User: The target is the ferric uptake regulation protein from Burkholderiaceae: MRPTFPRVLVLEFFQQHAHEHFSAEQLYKRLNENMRNLSLGTLYRALGLLVDAKLLSSVAFGDGRLVYELNDGTRHDHLVCTACGCIHEFFDAEIEARQTAVADNFEFDVSERQLVVFGLCAECRKG

The starting design is a 65-residue minibinder: QKAEYKAKLRELILEYAKKKSEESGDDDEYFKEEFRRVIRIALEFLEGRPNLTEDIVEAVARIFQ

The two are predicted to dock like this:
Amino acid sequence: MRPTFPRVLVLEFFQQHAHEHFSAEQLYKRLNENMRNLSLGTLYRALGLLVDAKLLSSVAFGDGRLVYELNDGTRHDHLVCTACGCIHEFFDAEIEARQTAVADNFEFDVSERQLVVFGLCAECRKG
Amino acid sequence: QKAEYKAKLRELILEYAKKKSEESGDDDEYFKEEFRRVIRIALEFLEGRPNLTEDIVEAVARIFQ
């Protein structure tokens, strides 16, 4: 496109890597492997626009990491390996229902929730 | 309903491409091919989403402006 917008490049990348998670630095390295000449500042601006438009989601795991993922309109939670940093998505309707039941029991008006489980992935468990 | 949103998105992007072509006075076939790529990427994004709203369609259209 005239010119190829960084926003288009980023969105296209995530469409090809659905369910994967990338930090801005990881994206920077991957997108510039083909000599795109994309600055880190331009990348951050593009990511911000895509998150604001709800086309990507940013996820902060509370361990200081901020990663991005394609926002496909579905809910999911995360498993995070504390050794290698790999991230697995999951959804469990019974977990969702129990969280709702707990909130209802406390008469909470829930606005947001996040579930992150930290541990060792199968590969890292083997040492 | 997804088809209706995809048609609306295609129309919005094509209107923008026509406007930009008229403003520049450039009717380069290469320029037109880039907008076809933009449309393909945008429609693929909508196809992958289980639930669509008019707000999402408009947000996608704005990304390509």
């Amino acid at each position: 496109m005239r010119p190829t917008f960084p926003r288009v490049l980023v969105l296209e990348f995530f469409q090809q890597h659905a369910h994967e998670h990338f930090s801005a630095e990881q994206l920077y390295k991957r997108l510039n492997e083909n000599m795109r000449n994309l600055s880190l500042g331009t990348l951050y601006r593009a990511l911000g626009l895509l998150v604001d438009a709800k086309l990507l989601s940013s996820v902060a795991f509370g361990d200081g990491r901020l990663v991005y993922e394609l926002n496909d309109g579905t809910r999911h939670d995360h498993l995070v390996c504390t050794a290698c940093g790999c991230i697995h998505e999951f959804f469990d309707a019974e977990i969702e229902a129990r969280q709702t039941a707990v909130a209802d029991n406390f008469e909470f008006d829930v606005s947001e929730r996040q579930l992150v489980v930290f541990g060792l992935c199968a590969e890292c468990r083997k040492g | 309903q997804k088809a209706e949103y995809k048609a609306k998105l295609r129309e919005l992007i094509l209107e923008y491409a026509k406007k930009k072509s008229e403003e520049s006075g450039d009717d380069d076939e290469y320029f037109k091919e880039e907008f076809r790529r933009v449309i393909r990427i945008a429609l693929e994004f909508l196809e992958g989403r289980p639930n669509l709203t008019e707000d999402i369609v408009e947000a996608v259209a704005r990304i390509f402006q």

Where is the site?

Model: It includes the target's helical residues Thr4, Phe5, Arg7, Val8, Leu11, Glu12, Gln15, Leu49, Leu50 and Ala53, the strand residue Leu70, and the loop residues Arg2, Ala18, Lys54, Leu55 and Asn71 through Thr74. All structures here are models, so every effect on binding is a prediction. Each candidate is compared with the template, the best design so far. Initially that is the starting design, which cannot be placed reliably on the target.

User: What does mutating the binder's arginine 49 to histidine do?

Model: Arg49 sits in a loop and, without a reliable pose, has no known partners. The candidate ranks worse. Its placement is also uncertain, so contacts offer no explanation.

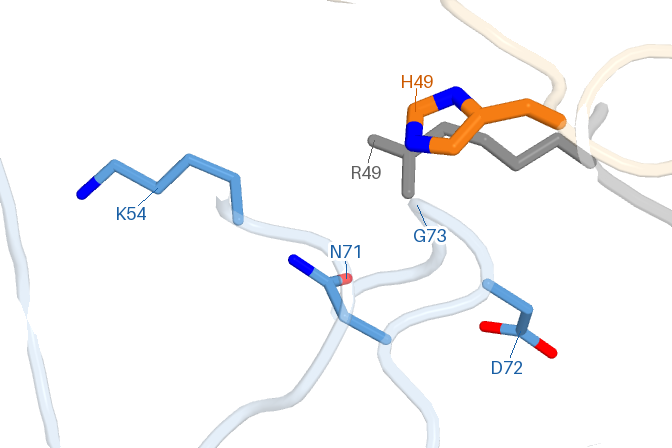
Arginine 49 to histidine, with the old side chain gray, the new one orange, and target Lys54, Asn71, Asp72 and Gly73 blue. Throughout, dashed lines are the polar contacts of just the one model drawn; only those that persist from model to model count as bonds in the text.

User: And arginine 49 to aspartate?

Model: This reverses the charge at the same loop position and is predicted to weaken binding. The pose stays unresolved, leaving it unclear whether charge or length matters.

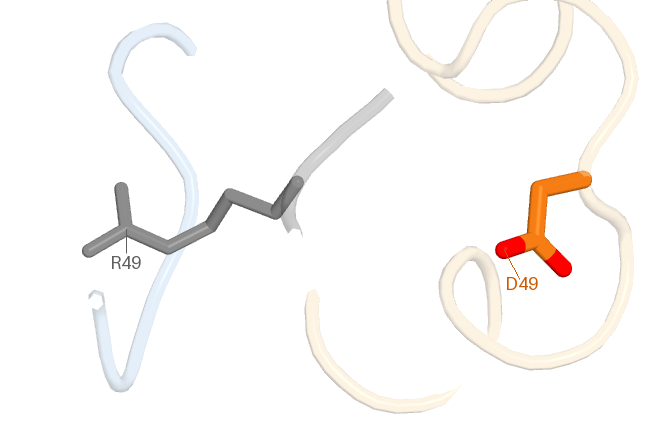
Arginine 49 to aspartate, with the old binder overlaid on the new pose and no target residue near enough to draw.

User: What about glutamate 34 to aspartate?

Model: Glu34, in the binder's second helix, has no established contacts. The ranking is essentially unchanged, and the template stays. Asp34 rests against the target's Met1, but the shorter acid brings no evident advantage.

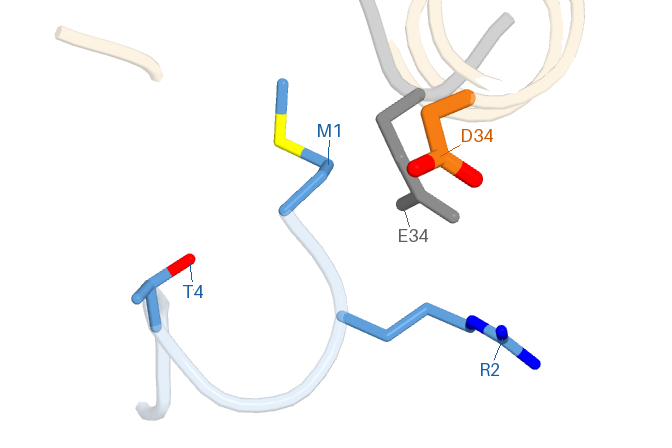
Glutamate 34 to aspartate, shown with target Met1, Arg2 and Thr4.

User: Suppose we mutate glutamate 34 to leucine.

Model: Replacing that acid with a hydrophobic side chain ranks worse. No dependable pose emerges, though the tolerance for aspartate suggests that this position prefers a polar or negative group.

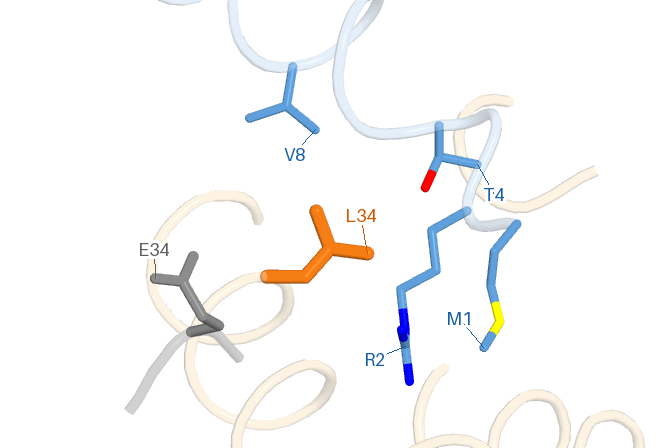
Glutamate 34 to leucine, shown with target Met1, Arg2, Thr4 and Val8.

User: How do phenylalanine 45 to tyrosine and phenylalanine 64 to glycine fare together?

Model: These rings lie in the binder's second and third helices, with no partners yet defined. Predicted binding weakens, and placement remains doubtful. One mutation adds a hydroxyl and the other removes a side chain, but their effects cannot be separated.

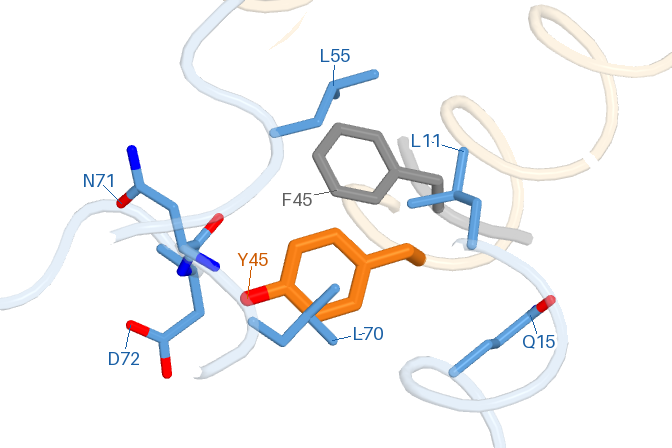
Phenylalanine 45 to tyrosine, shown with target Leu11, Gln15, Leu55, Leu70, Asn71 and Asp72.

User: What happens with alanine 59 to tryptophan?

Model: Ala59 is in the third helix, its target neighbors unknown. This candidate ranks worse. A large, rigid ring may be hard to accommodate, but there is no trustworthy pose to confirm that.

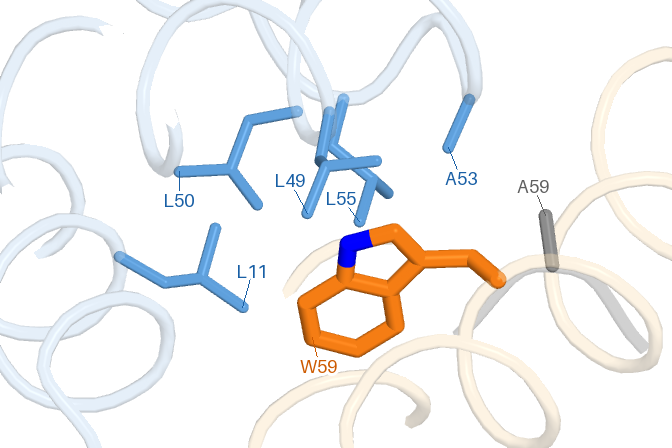
Alanine 59 to tryptophan, shown with target Leu11, Leu49, Leu50, Ala53 and Leu55.

User: And glutamine 65 to phenylalanine?

Model: Gln65 is the binder's last residue and has no assigned contacts. The candidate ranks about level with the template and is not kept. Phe65 makes no lasting contact with the target, which probably explains the indifference.

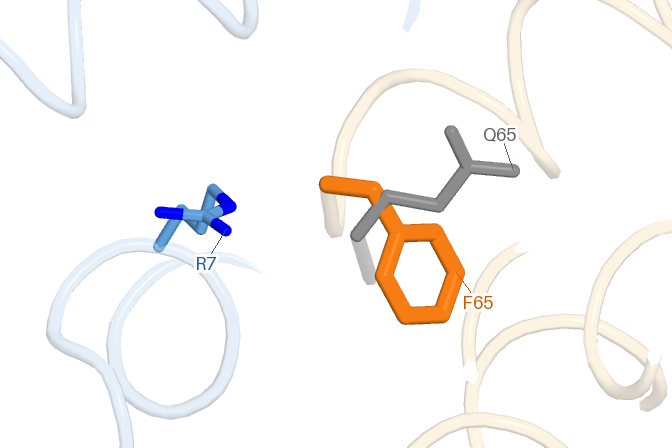
Glutamine 65 to phenylalanine, shown with target Arg7.

User: What does valine 60 to glutamine do?

Model: Val60 belongs to the third helix and also lacks defined partners. The mutation is predicted to weaken binding. The pose is still uncertain, so a need for a hydrophobic side chain here is only a guess.

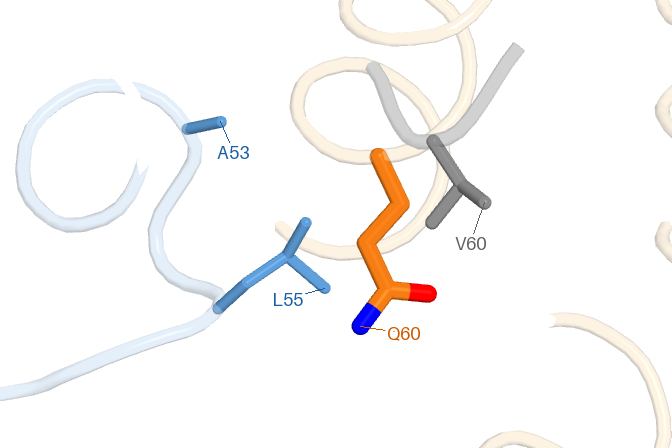
Valine 60 to glutamine, shown with target Ala53 and Leu55.

User: How about arginine 49 to phenylalanine?

Model: Putting an aromatic ring in place of the loop's arginine, whose partners remain unknown, ranks worse. The binder still fails to settle on the target, so the cause is unclear.

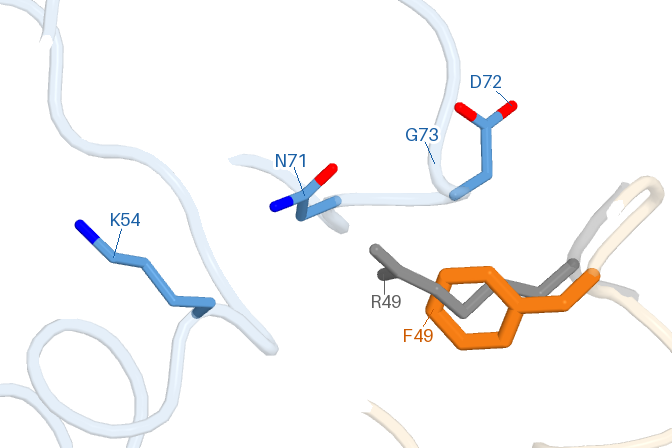
Arginine 49 to phenylalanine, shown with target Lys54, Asn71, Asp72 and Gly73.

User: And arginine 49 to lysine?

Model: Lysine preserves the positive charge at this loop position. The candidate ranks worse, again without a reliable placement. Since all four replacements lose ground, arginine's particular reach and hydrogen-bonding guanidinium group may matter beyond charge alone.

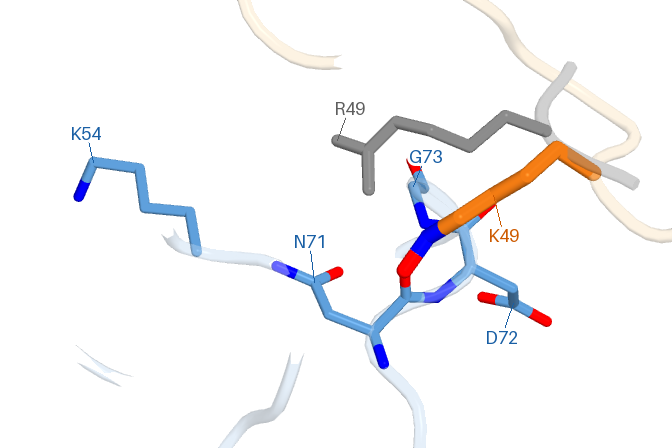
Arginine 49 to lysine, shown with target Lys54, Asn71, Asp72 and Gly73.

User: What comes of alanine 59 to arginine?

Model: Ala59, in the third helix, has no established contacts. The candidate ranks better and becomes the template. Arg59 hydrogen-bonds to the backbone of the target's Asp52 and lies against Lys54. Unlike tryptophan, it offers a flexible chain with a strongly polar tip, which may help fix the binder's position.

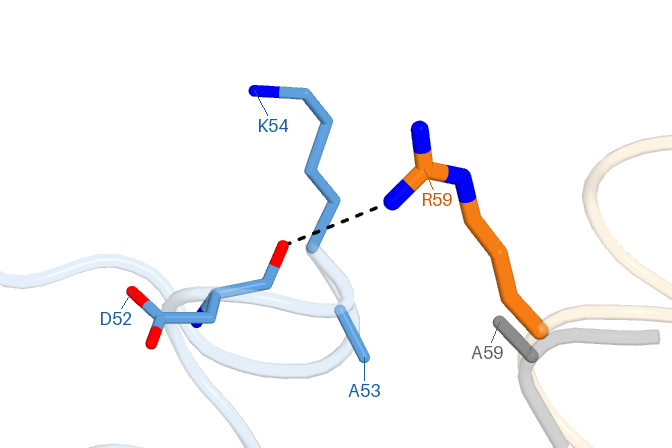
Alanine 59 to arginine, shown with target Asp52, Ala53 and Lys54.

User: What about phenylalanine 45 to glutamine?

Model: In this template, Phe45 nestles against the target's Leu11, Leu55 and Leu70. The mutation is predicted to weaken binding greatly. The pose becomes unreliable again, suggesting that the ring anchors the binder on these leucines in a way a polar amide cannot.

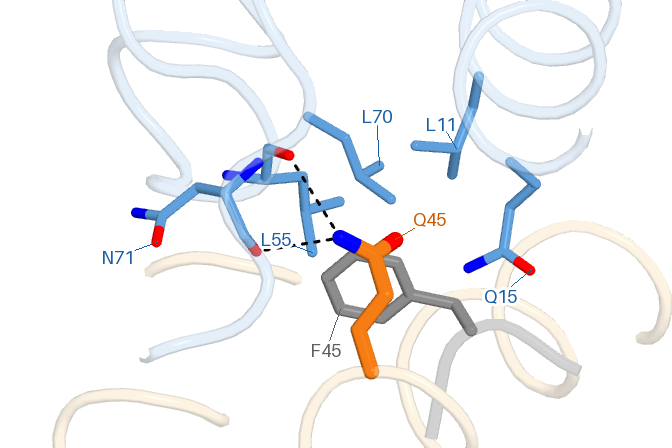
Phenylalanine 45 to glutamine, shown with target Leu11, Gln15, Leu55, Leu70 and Asn71.

User: And isoleucine 41 to valine?

Model: Ile41, in the second helix, contacts the target's Val8, Leu11 and Glu12, while its backbone hydrogen-bonds to Gln15. This candidate ranks far better and takes over as the template. Val41 keeps the same contacts, so they do not explain the gain. Losing one carbon might let the helices fit together more comfortably.

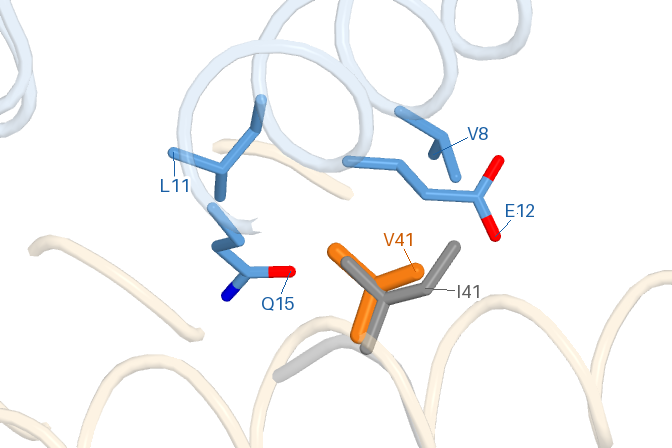
Isoleucine 41 to valine, shown with target Val8, Leu11, Glu12 and Gln15.

User: What if we combine arginine 37 to histidine with glycine 48 to arginine?

Model: Both are in the second helix. Arg37 touches the target's Val8 and forms a salt bridge with Glu12, while Gly48 only grazes Asp72. The pair is predicted to strengthen binding, and both mutations are kept.

His37 hydrogen-bonds to Glu12, and Arg48 lies along Gln15 and hydrogen-bonds to its backbone. The target's Gln15 also gains a contact with the binder's Glu44 and a hydrogen bond to the Phe45 backbone. This closer engagement may account for the gain, but neither mutation can be credited alone.

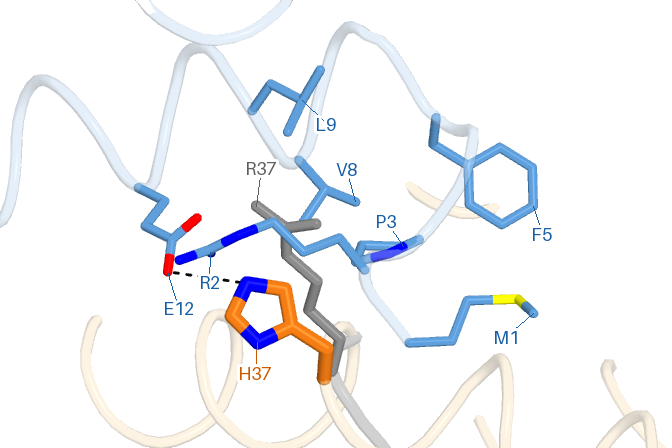
Arginine 37 to histidine, shown with target residues including Phe5, Val8, Leu9 and Glu12.

User: How does valine 60 to alanine fare?

Model: Val60 now rests on the target's Leu55. The candidate ranks worse. Ala60 hardly reaches that leucine, and the binder's Phe45 loses both its Leu70 contact and its backbone hydrogen bond to Gln15. Given the glutamine result too, valine seems to supply hydrophobic bulk that steadies the neighboring interface.

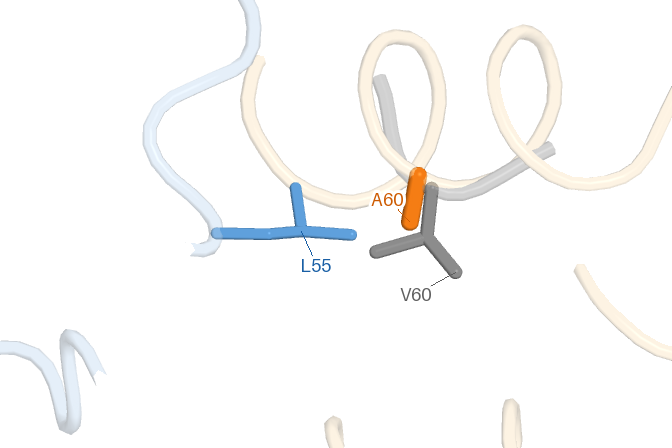
Valine 60 to alanine, shown with target Leu55.

User: What about phenylalanine 35 to threonine?

Model: Phe35, in the second helix, leans on the target's Phe5. The candidate ranks better, so Thr35 joins the template. It has no persistent target contact itself, but the target's Arg2 gains a salt bridge with the binder's Asp26 and contacts with Phe31 and Glu34. Removing the ring may allow Arg2 to settle against the binder.

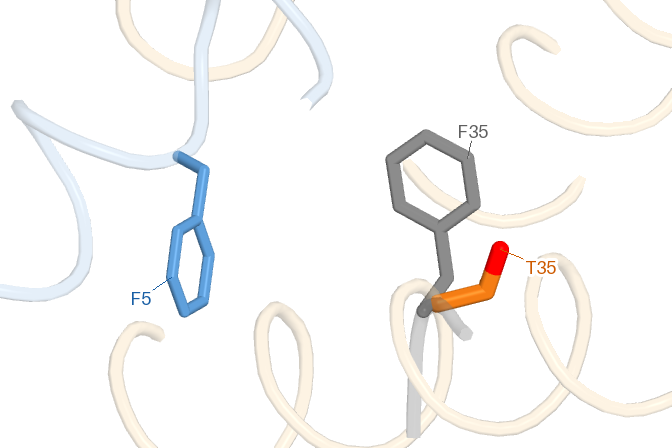
Phenylalanine 35 to threonine, shown with target Phe5.

User: What does phenylalanine 45 to glutamine do in this template?

Model: Phe45 contacts the target's Leu11, Leu55 and Leu70, and its backbone hydrogen-bonds to Gln15. The candidate ranks far worse. Gln45 still touches Leu55 and hydrogen-bonds to Gln15 and the Asn71 backbone, while the binder's Arg49 gains a hydrogen bond to the Lys54 backbone. These polar links apparently cannot replace the lost packing against Leu11 and Leu70.

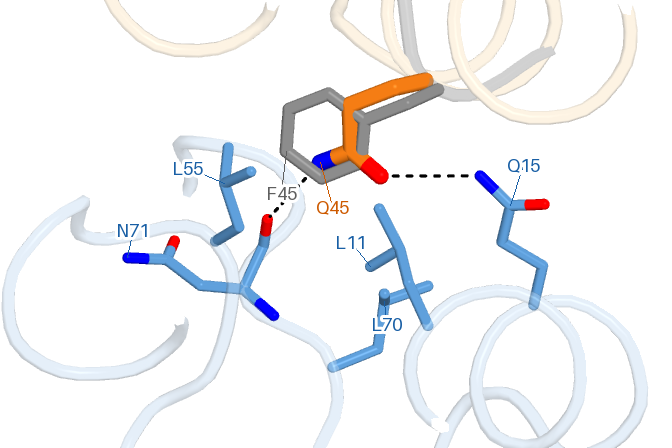
Phenylalanine 45 to glutamine, shown with target Leu11, Gln15, Leu55, Leu70 and Asn71.

User: And glutamine 65 to alanine?

Model: The terminal Gln65 just brushes the target's Thr4 and Arg7. Predicted binding stays about the same, and the template is retained. Ala65 only skims Thr4. As with phenylalanine, the position seems too peripheral to matter much.

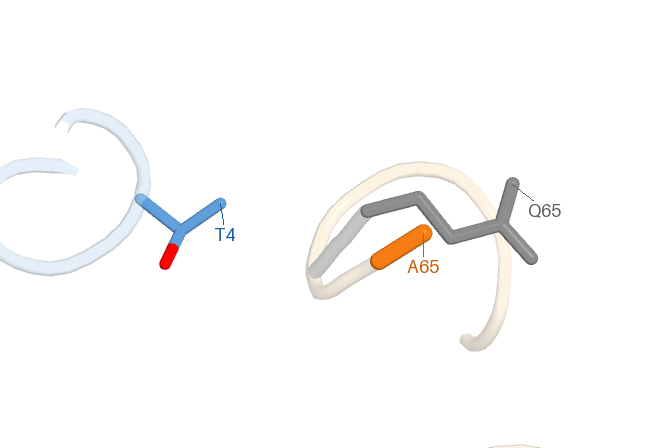
Glutamine 65 to alanine, shown with target Thr4.

User: Which design is best overall?

Model: It carries Thr35, His37, Val41, Arg48 and Arg59, ranks far better than the start, and has a confidently predicted interface: QKAEYKAKLRELILEYAKKKSEESGDDDEYFKEETRHVIRVALEFLERRPNLTEDIVERVARIFQ

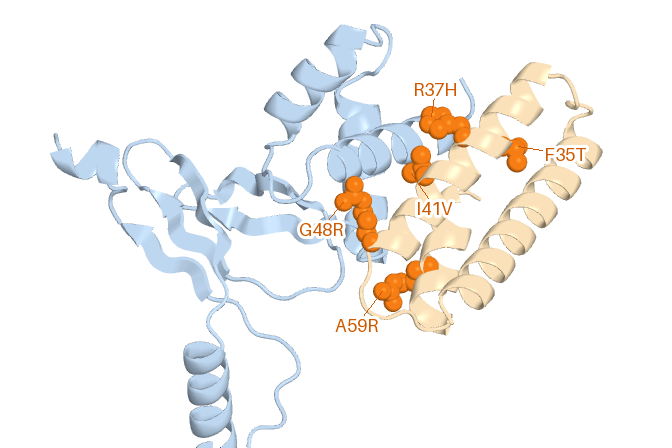
The final complex, with the target pale blue, the binder pale orange, and side chains that differ from the start as orange spheres.

User: What does this target want from a binder?

Model: The predictions favor a hydrophobic center. The binder's Phe45 covers the target's Leu11, Leu55 and Leu70, Val41 fits against Val8, Leu11 and Glu12, and Val60 rests on Leu55. Phe64 adds packing on Val8 and Leu11, and Ile63 on Arg7, Leu49, Leu50, Ala53 and Leu55, though neither is tested alone.

Around that center, they favor polar side chains. The binder's His37 hydrogen-bonds to Glu12, and arginines 48, 49 and 59 reach the target backbone at Gln15, Asn71 and, in the final model, Ala53. Asp26 and Glu34 form salt bridges with the target's Arg2, and threonine is preferred to phenylalanine at nearby binder position 35.

The models argue against glutamine at binder position 45, glutamine or alanine at 60, tryptophan at 59, leucine at 34, and every replacement tried for Arg49. They also prefer valine to the larger isoleucine at 41, while position 65 appears to offer little.